A phenylalanine stands out on one strand of this MazF family toxin from Lentilactobacillus kisonensis, amid a patch of nonpolar side chains bordered by lysines and arginines. That surface was the site for a 79-residue minibinder.

The target sequence was: MMDTNDVLVAFIAYKEKTGGKTRPVLLISKRGRQLSVFRITSKYQSKSPRIQKAYCHIVDWQQANLRKPSWIDVGQTITINSEKIKVVKIGTLSDADVFRLSEFIEKHRLEAK

The starting binder was: QINVAKLVKRLKKSGKSKEELKAYVSKQSEDTKIALIWYLFGEEDDDENSPDATLGRAGGNFAAAFDKLIDRIADSLAQ

Predicted starting complex, target first:
Amino acid sequence: MMDTNDVLVAFIAYKEKTGGKTRPVLLISKRGRQLSVFRITSKYQSKSPRIQKAYCHIVDWQQANLRKPSWIDVGQTITINSEKIKVVKIGTLSDADVFRLSEFIEKHRLEAK
Amino acid sequence: QINVAKLVKRLKKSGKSKEELKAYVSKQSEDTKIALIWYLFGEEDDDENSPDATLGRAGGNFAAAFDKLIDRIADSLAQ
């Protein structure tokens, strides 16, 4: 069973070739088959400052079962259909990271005004 | 739910052949297969050409996608 702040891996089967792709995401909310998520990325240093401003650090990434230092992209909320995109729970954010994320989102939204 | 790092470590040290590893992985749940794919091959594609389009373009056949990926998983575990 998955809940808010769970770390999921999404598997996207390729449409026109064999195979698929995986991507970690953070579950924000679930409404039936619709999941609202933020992308999780390990590629912070190579991004522009504008993009980095939307990246919230996951300090306790090891506790969340991520494989390397990672950030949450709060700049885009993505909706996925769990009937079409398979997701697997691999972990959940630490309480401290949940708090950091909450403050980061509020700050980010205020700065966007 | 799945400690993929421990599973990978155990399988790499098992001494199993590639064919034995394929058989083992084939019998695992879809959840375990996906976690293995991510752990062994996962790269986050973060440029604008990929993330939203990939997540929004689901439509492939999961079973067919897994067949080729199981072979790759077994290769990686057997080294």
């Amino acid at each position: 069973m998955m809940d808010t702040n769970d770390v999921l891996v999404a598997f996207i089967a390729y449409k026109e070739k064999t195979g698929g792709k995986t991507r970690p995401v953070l579950l924000i909310s679930k409404r039936g088959r619709q999941l609202s998520v933020f992308r999780i990325t390990s590629k912070y240093q190579s991004k522009s400052p504008r993009i980095q401003k939307a990246y919230c650090h996951i300090v306790d990434w090891q506790q969340a079962n991520l494989r390397k230092p990672s950030w949450i992209d709060v700049g885009q909320t993505i909706t996925i259909n769990s009937e079409k995109i398979k997701v697997v729970k691999i972990g959940t954010l630490s309480d401290a990271d949940v708090f950091r994320l909450s403050e980061f989102i509020e700050k980010h939204r205020l700065e966007a005004k | 739910q799945i400690n993929v790092a421990k599973l990978v470590k155990r399988l790499k040290k098992s001494g199993k052949s590639k064919e034995e590893l394929k058989a083992y992985v084939s019998k695992q749940s879809e959840d375990t297969k996906i976690a293995l794919i991510w752990y062994l091959f996962g790269e986050e594609d973060d440029d604008e050409n990929s993330p939203d389009a990939t997540l929004g373009r689901a439509g492939g056949n999961f079973a067919a996608a897994f067949d080729k990926l199981i072979d790759r998983i077994a290769d990686s575990l057997a080294q």

All structures and binding outcomes described here were computed, and none was measured. Initially, Ile34 and Ile37 in the binder's third helix and Phe62, Ala65, Phe66 and Leu69 in its fourth surrounded the target's Phe11. The acidic loop between these helices ran past the target's Lys21 and Arg23.

The first trial, W38F/D47S/L55N, came out about level with the starting design in the prediction. The binder's Trp38 had rested against the target's Val9, Thr22, Leu66, Arg67 and Ile90, and phenylalanine filled much the same place, trading Arg67 for Pro24. In the loop, Asn55 gave up leucine's nonpolar contacts, while position 47 had little to lose. The edits were not kept.

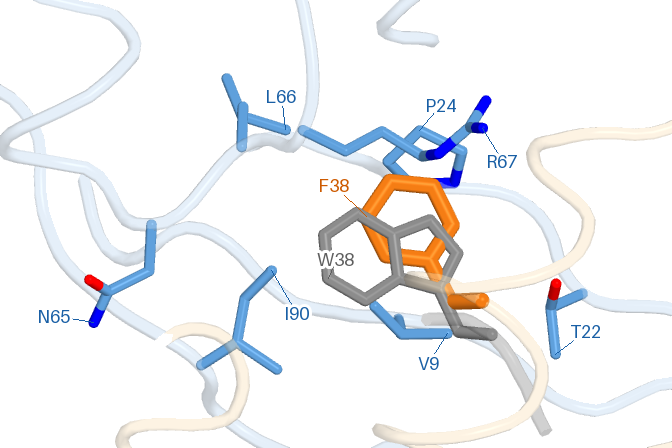
W38F is shown with the target's Val9, Pro24 and Ile90, with the old side chain gray, the new one orange and target residues blue. In every panel, a dashed line is a polar contact in that particular model; the description keeps to bonds found in a majority of the models.

E44N also left the prediction essentially unchanged. The binder's Glu44 had touched the target's Arg23, Pro24 and Thr41 and hydrogen-bonded to Ser42, whereas asparagine only grazed Lys21. The neighbouring binder residue Glu43 took up contacts with Pro24 and Ser42, which may have compensated.

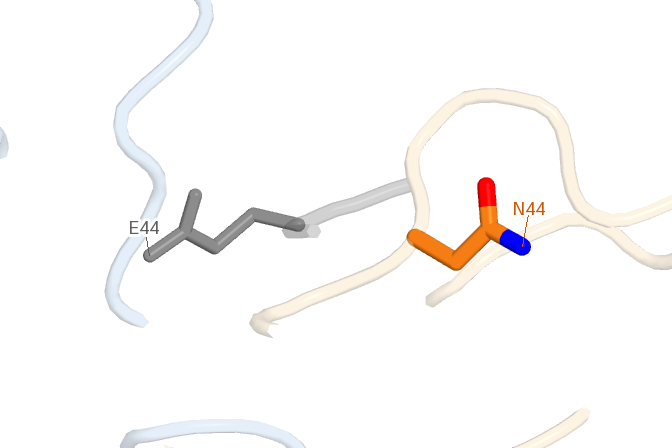
E44N is shown with the old binder laid onto the new pose and no target residue near enough to draw.

With E44R/D46E, the prediction was again a draw. The binder's Arg44 found no lasting partner, and Glu46 lost aspartate's salt bridge to the target's Arg23. Once more Glu43 bonded to the target's Ser42, suggesting that the loop could rearrange. The starting design remained in place.

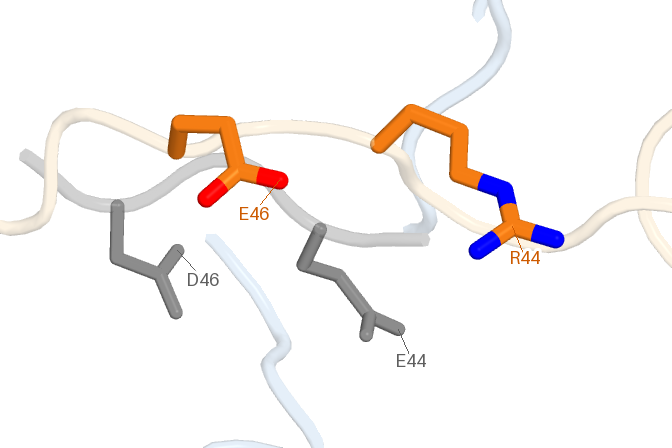
E44R/D46E is shown with the old binder laid onto the new pose, without nearby target residues.

W38I came out far behind in the prediction. The variant could not be placed reliably on the target, so its contacts are unknown. Isoleucine is nonpolar but short and branched, and probably could not replace a broad ring between the target's Val9 and Arg67.

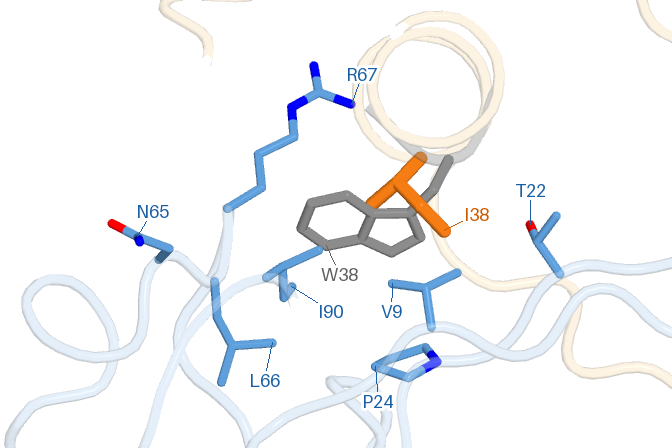
W38I is shown among the target's Val9, Leu66, Arg67 and Ile90.

The next trial, W38Y/G56E/N61D, came out ahead in the prediction and became the best design so far. The binder's Tyr38 retained tryptophan's partners, added the target's Pro24 and hydrogen-bonded to the backbone of Arg67. Glu56 and Asp61 only brushed the target. A ring bearing a hydroxyl plausibly suited this partly polar site, although the gain cannot be assigned to one edit.

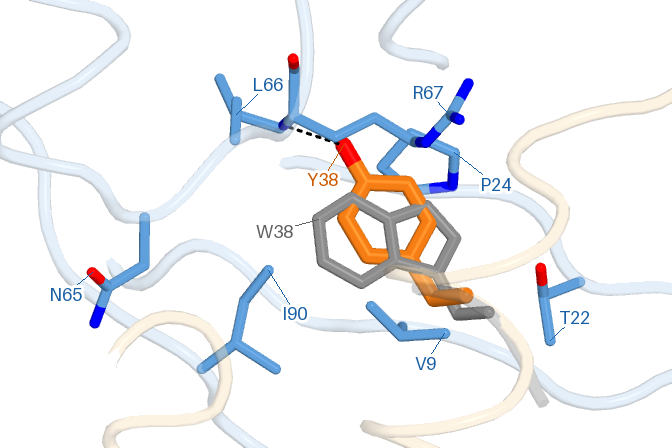
W38Y is shown with the target's Val9, Pro24 and Arg67.

Y38R/Y39F/A65M fell far behind that design in the prediction, and the pose shifted. The binder's Arg38 reached the backbone of the target's Asn65 but left Val9, Thr22, Pro24 and Leu66. Phe39 lost the backbone hydrogen bond to the target's Arg67, while Met65, in the fourth helix, spread toward Gly20 and Lys21. Any of these changes could have contributed.

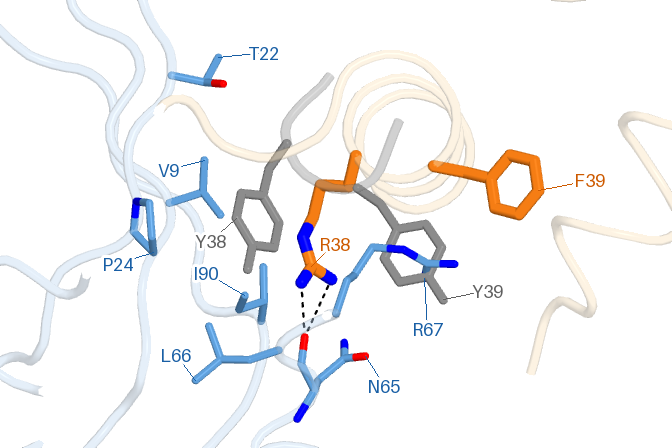
Y38R/Y39F is shown near the target's Asn65, Arg67 and Ile90.

For I34T/A65D, the predicted outcome was a tie, and neither edit was retained. The binder's Thr34 kept the target's Val9 and Val88 but no longer reached Phe11 or Lys86. Asp65 stayed against Phe11 and added a hydrogen bond to the backbone of the target's Gly19. Either both were tolerated or their effects cancelled.

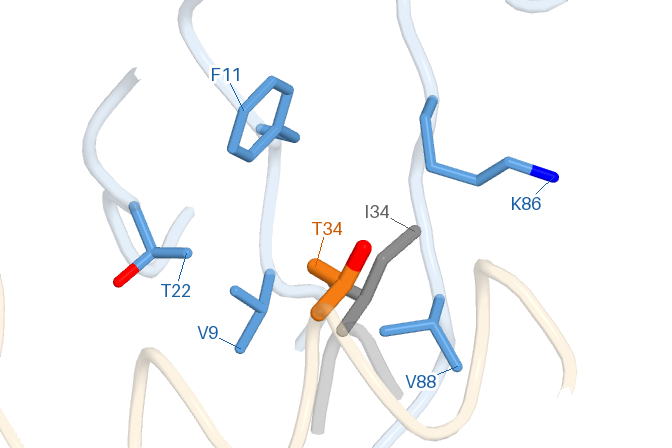
I34T is shown with the target's Val9, Phe11, Lys86 and Val88.

Y38Q finished behind in the prediction. Glutamine hydrogen-bonded to the target's Thr22 but lost Leu66, Arg67 and Ile90. Together with the earlier variants, this suggested that the position needed the breadth of an aromatic ring, for which a polar bond was no substitute.

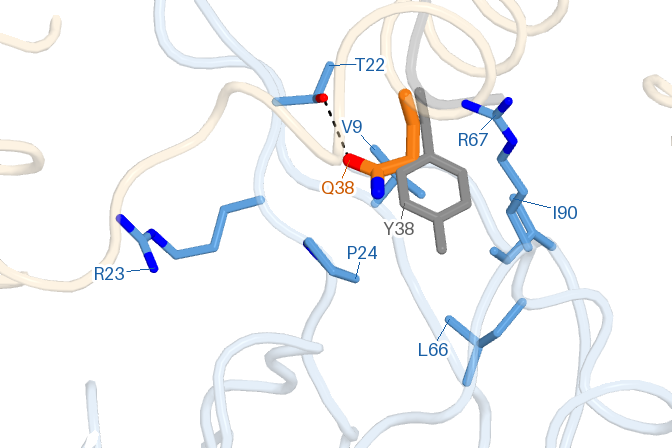
Y38Q is shown beside the target's Thr22, Leu66, Arg67 and Ile90.

E30D/F62P moved ahead in the prediction, and both edits were carried forward. In the binder's third helix, Asp30 preserved the salt bridge to the target's Lys86 and added contact with that residue. Pro62 exchanged the target's Phe11 for Ala13 and Lys86, and the binder's Arg57 gained a backbone hydrogen bond with Lys15. Proline may have steadied the start of the fourth helix, but it was not tested alone.

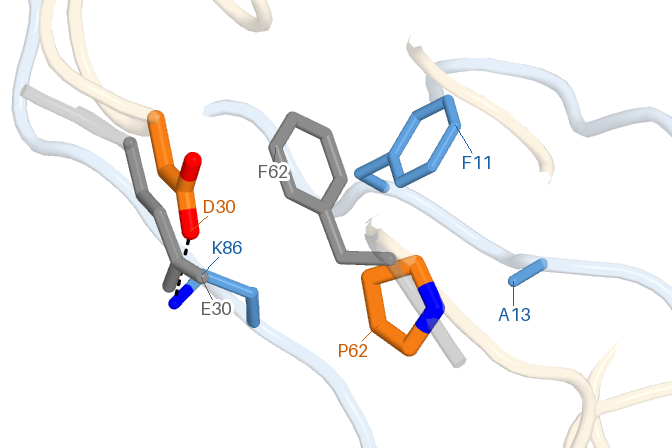
E30D/F62P is shown with the target's Phe11, Ala13 and Lys86.

D46H came out behind the best design so far in the prediction. The binder's Asp46 by then only skimmed the target's Lys21 and Arg23, and histidine formed a hydrogen bond to Arg23. However, the binder's Gly59 and Pro62 lost their contacts with the target's Ala13, so accommodating the ring may have disturbed the loop.

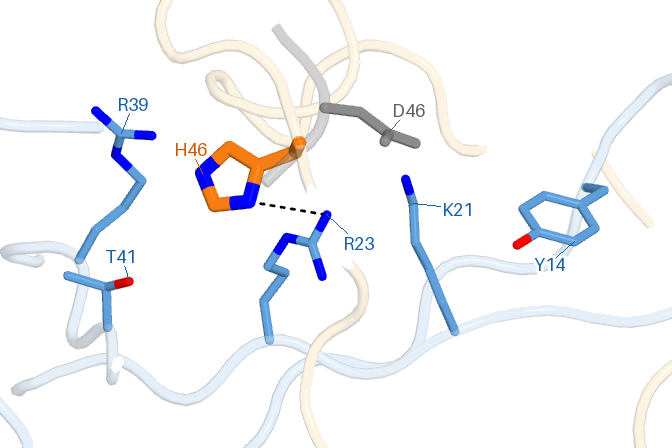
D46H is shown near the target's Lys21, Arg23 and Thr41.

D46A made no appreciable difference to the prediction and was set aside. Alanine made only faint contact with the target's Arg23, and contacts elsewhere were both gained and lost. The acid at this position therefore seemed dispensable.

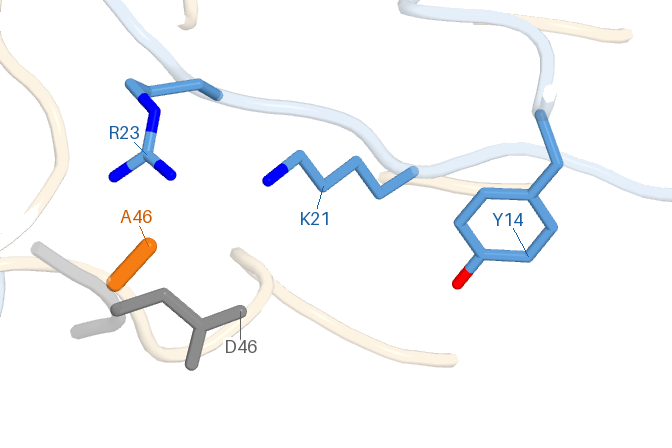
D46A is shown near the target's Tyr14, Lys21 and Arg23.

The prediction placed E43R behind. The binder's Glu43 had lain against the target's Pro24 and Thr41 and hydrogen-bonded to Ser42 and Lys43. Arginine abandoned these contacts and brought a positive charge close to the target's Lys21. Repulsion and lost bonds probably both mattered, even though the binder's Glu44 took over a bond to Ser42.

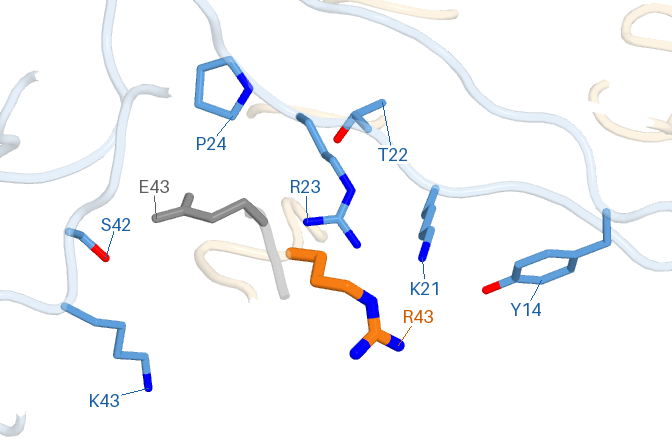
E43R is shown with the target's Lys21, Pro24, Ser42 and Lys43.

I37H came out ahead in the prediction and was adopted. The binder's Ile37 had touched the target's Phe11 and Thr22, and histidine gave up Phe11 while hydrogen-bonding to Thr22. The binder's Ile2 also formed a backbone hydrogen bond with the target's Lys89, although Tyr38 lost some contacts. A polar partner for the threonine apparently suited this edge of the nonpolar patch.

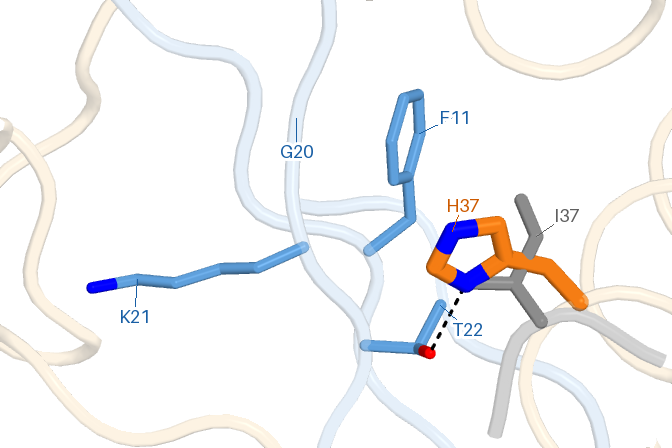
I37H is shown with the target's Phe11 and Thr22.

D31A/D52E slipped behind in the prediction. The binder's Ala31 still touched the target's Val88, and Glu52 relieved aspartate's close approach to the like-charged Glu16 of the target. These local changes do not explain the result, but the binder's N-terminus lost contacts with the target's Lys89 and Ile90.

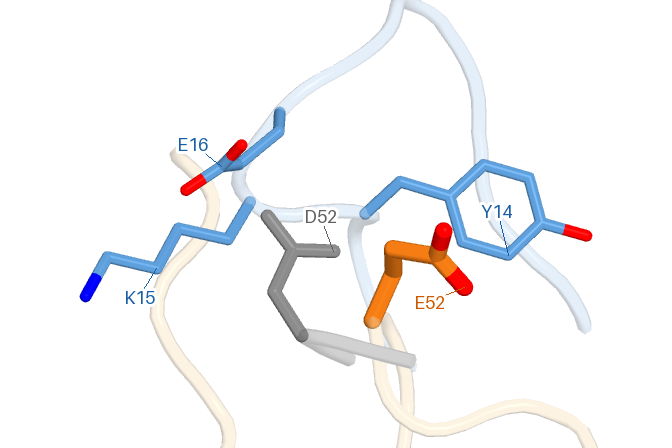
D52E is shown beside the target's Tyr14, Lys15 and Glu16.

With A65Q, the design dropped far behind in the prediction. The binder's Ala65 had fitted against the target's Phe11, Ala13 and Gly19. Glutamine kept these and added hydrogen bonds to the backbone of Tyr14, Lys17 and Gly19, yet the binder's N-terminus lost its hold on Val88 and Lys89. The longer side chain may have displaced the binder.

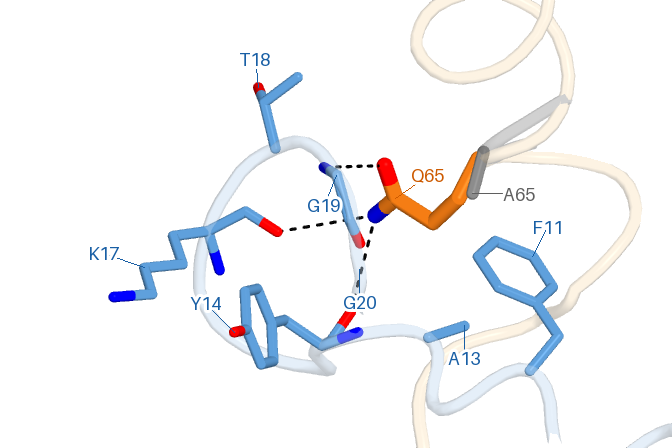
A65Q is shown with the target's Phe11, Tyr14, Lys17 and Gly19.

A65K likewise came out far behind in the prediction. Lysine bonded to the backbone of the target's Tyr14 and Lys17, and the binder's Ile2 again left Val88 and Lys89. Length was a plausible common cause, since methionine had also appeared in a variant far behind, whereas the shorter aspartate had appeared in a tie.

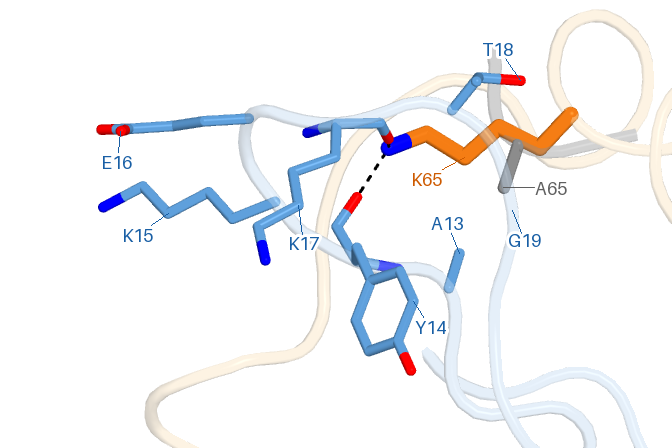
A65K is shown with the target's Tyr14, Lys17 and Gly19.

The best design overall carried E30D/I37H/W38Y/G56E/N61D/F62P and came out far ahead of the start in the prediction, with a confidently modelled interface.

Its sequence was: QINVAKLVKRLKKSGKSKEELKAYVSKQSDDTKIALHYYLFGEEDDDENSPDATLERAGGDPAAAFDKLIDRIADSLAQ

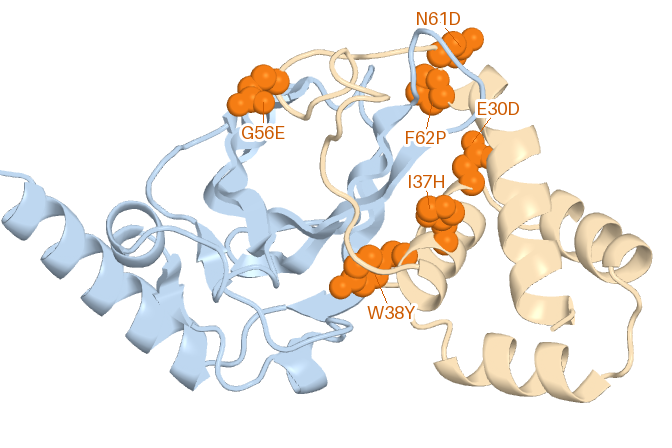
The final complex is shown with the target pale blue, the binder pale orange and the changed side chains as orange spheres.

Against this target, the predictions favored an aromatic ring at binder position 38, between the target's Val9, Pro24, Arg67 and Ile90, with tyrosine in the best design. They also favored histidine at 37 to bond with the target's Thr22, glutamate at 43 to engage Arg23, Thr41 and Ser42, and a small side chain at 65. Asp30 and Pro62 were favored as a pair. In the final model, the binder's Ile34, Pro62, Phe66 and Leu69 covered the target's Phe11, Leu55 met Ile12, Ile78 and Ile80, and Glu56 formed a salt bridge with Arg39, although their separate contributions were not established.

The predictions disfavored non-aromatic replacements at binder position 38, arginine at 43, histidine at 46 and long side chains at 65. An added hydrogen bond was no guarantee of better predicted binding, particularly when contacts elsewhere, such as those at the binder's N-terminus, were lost with it.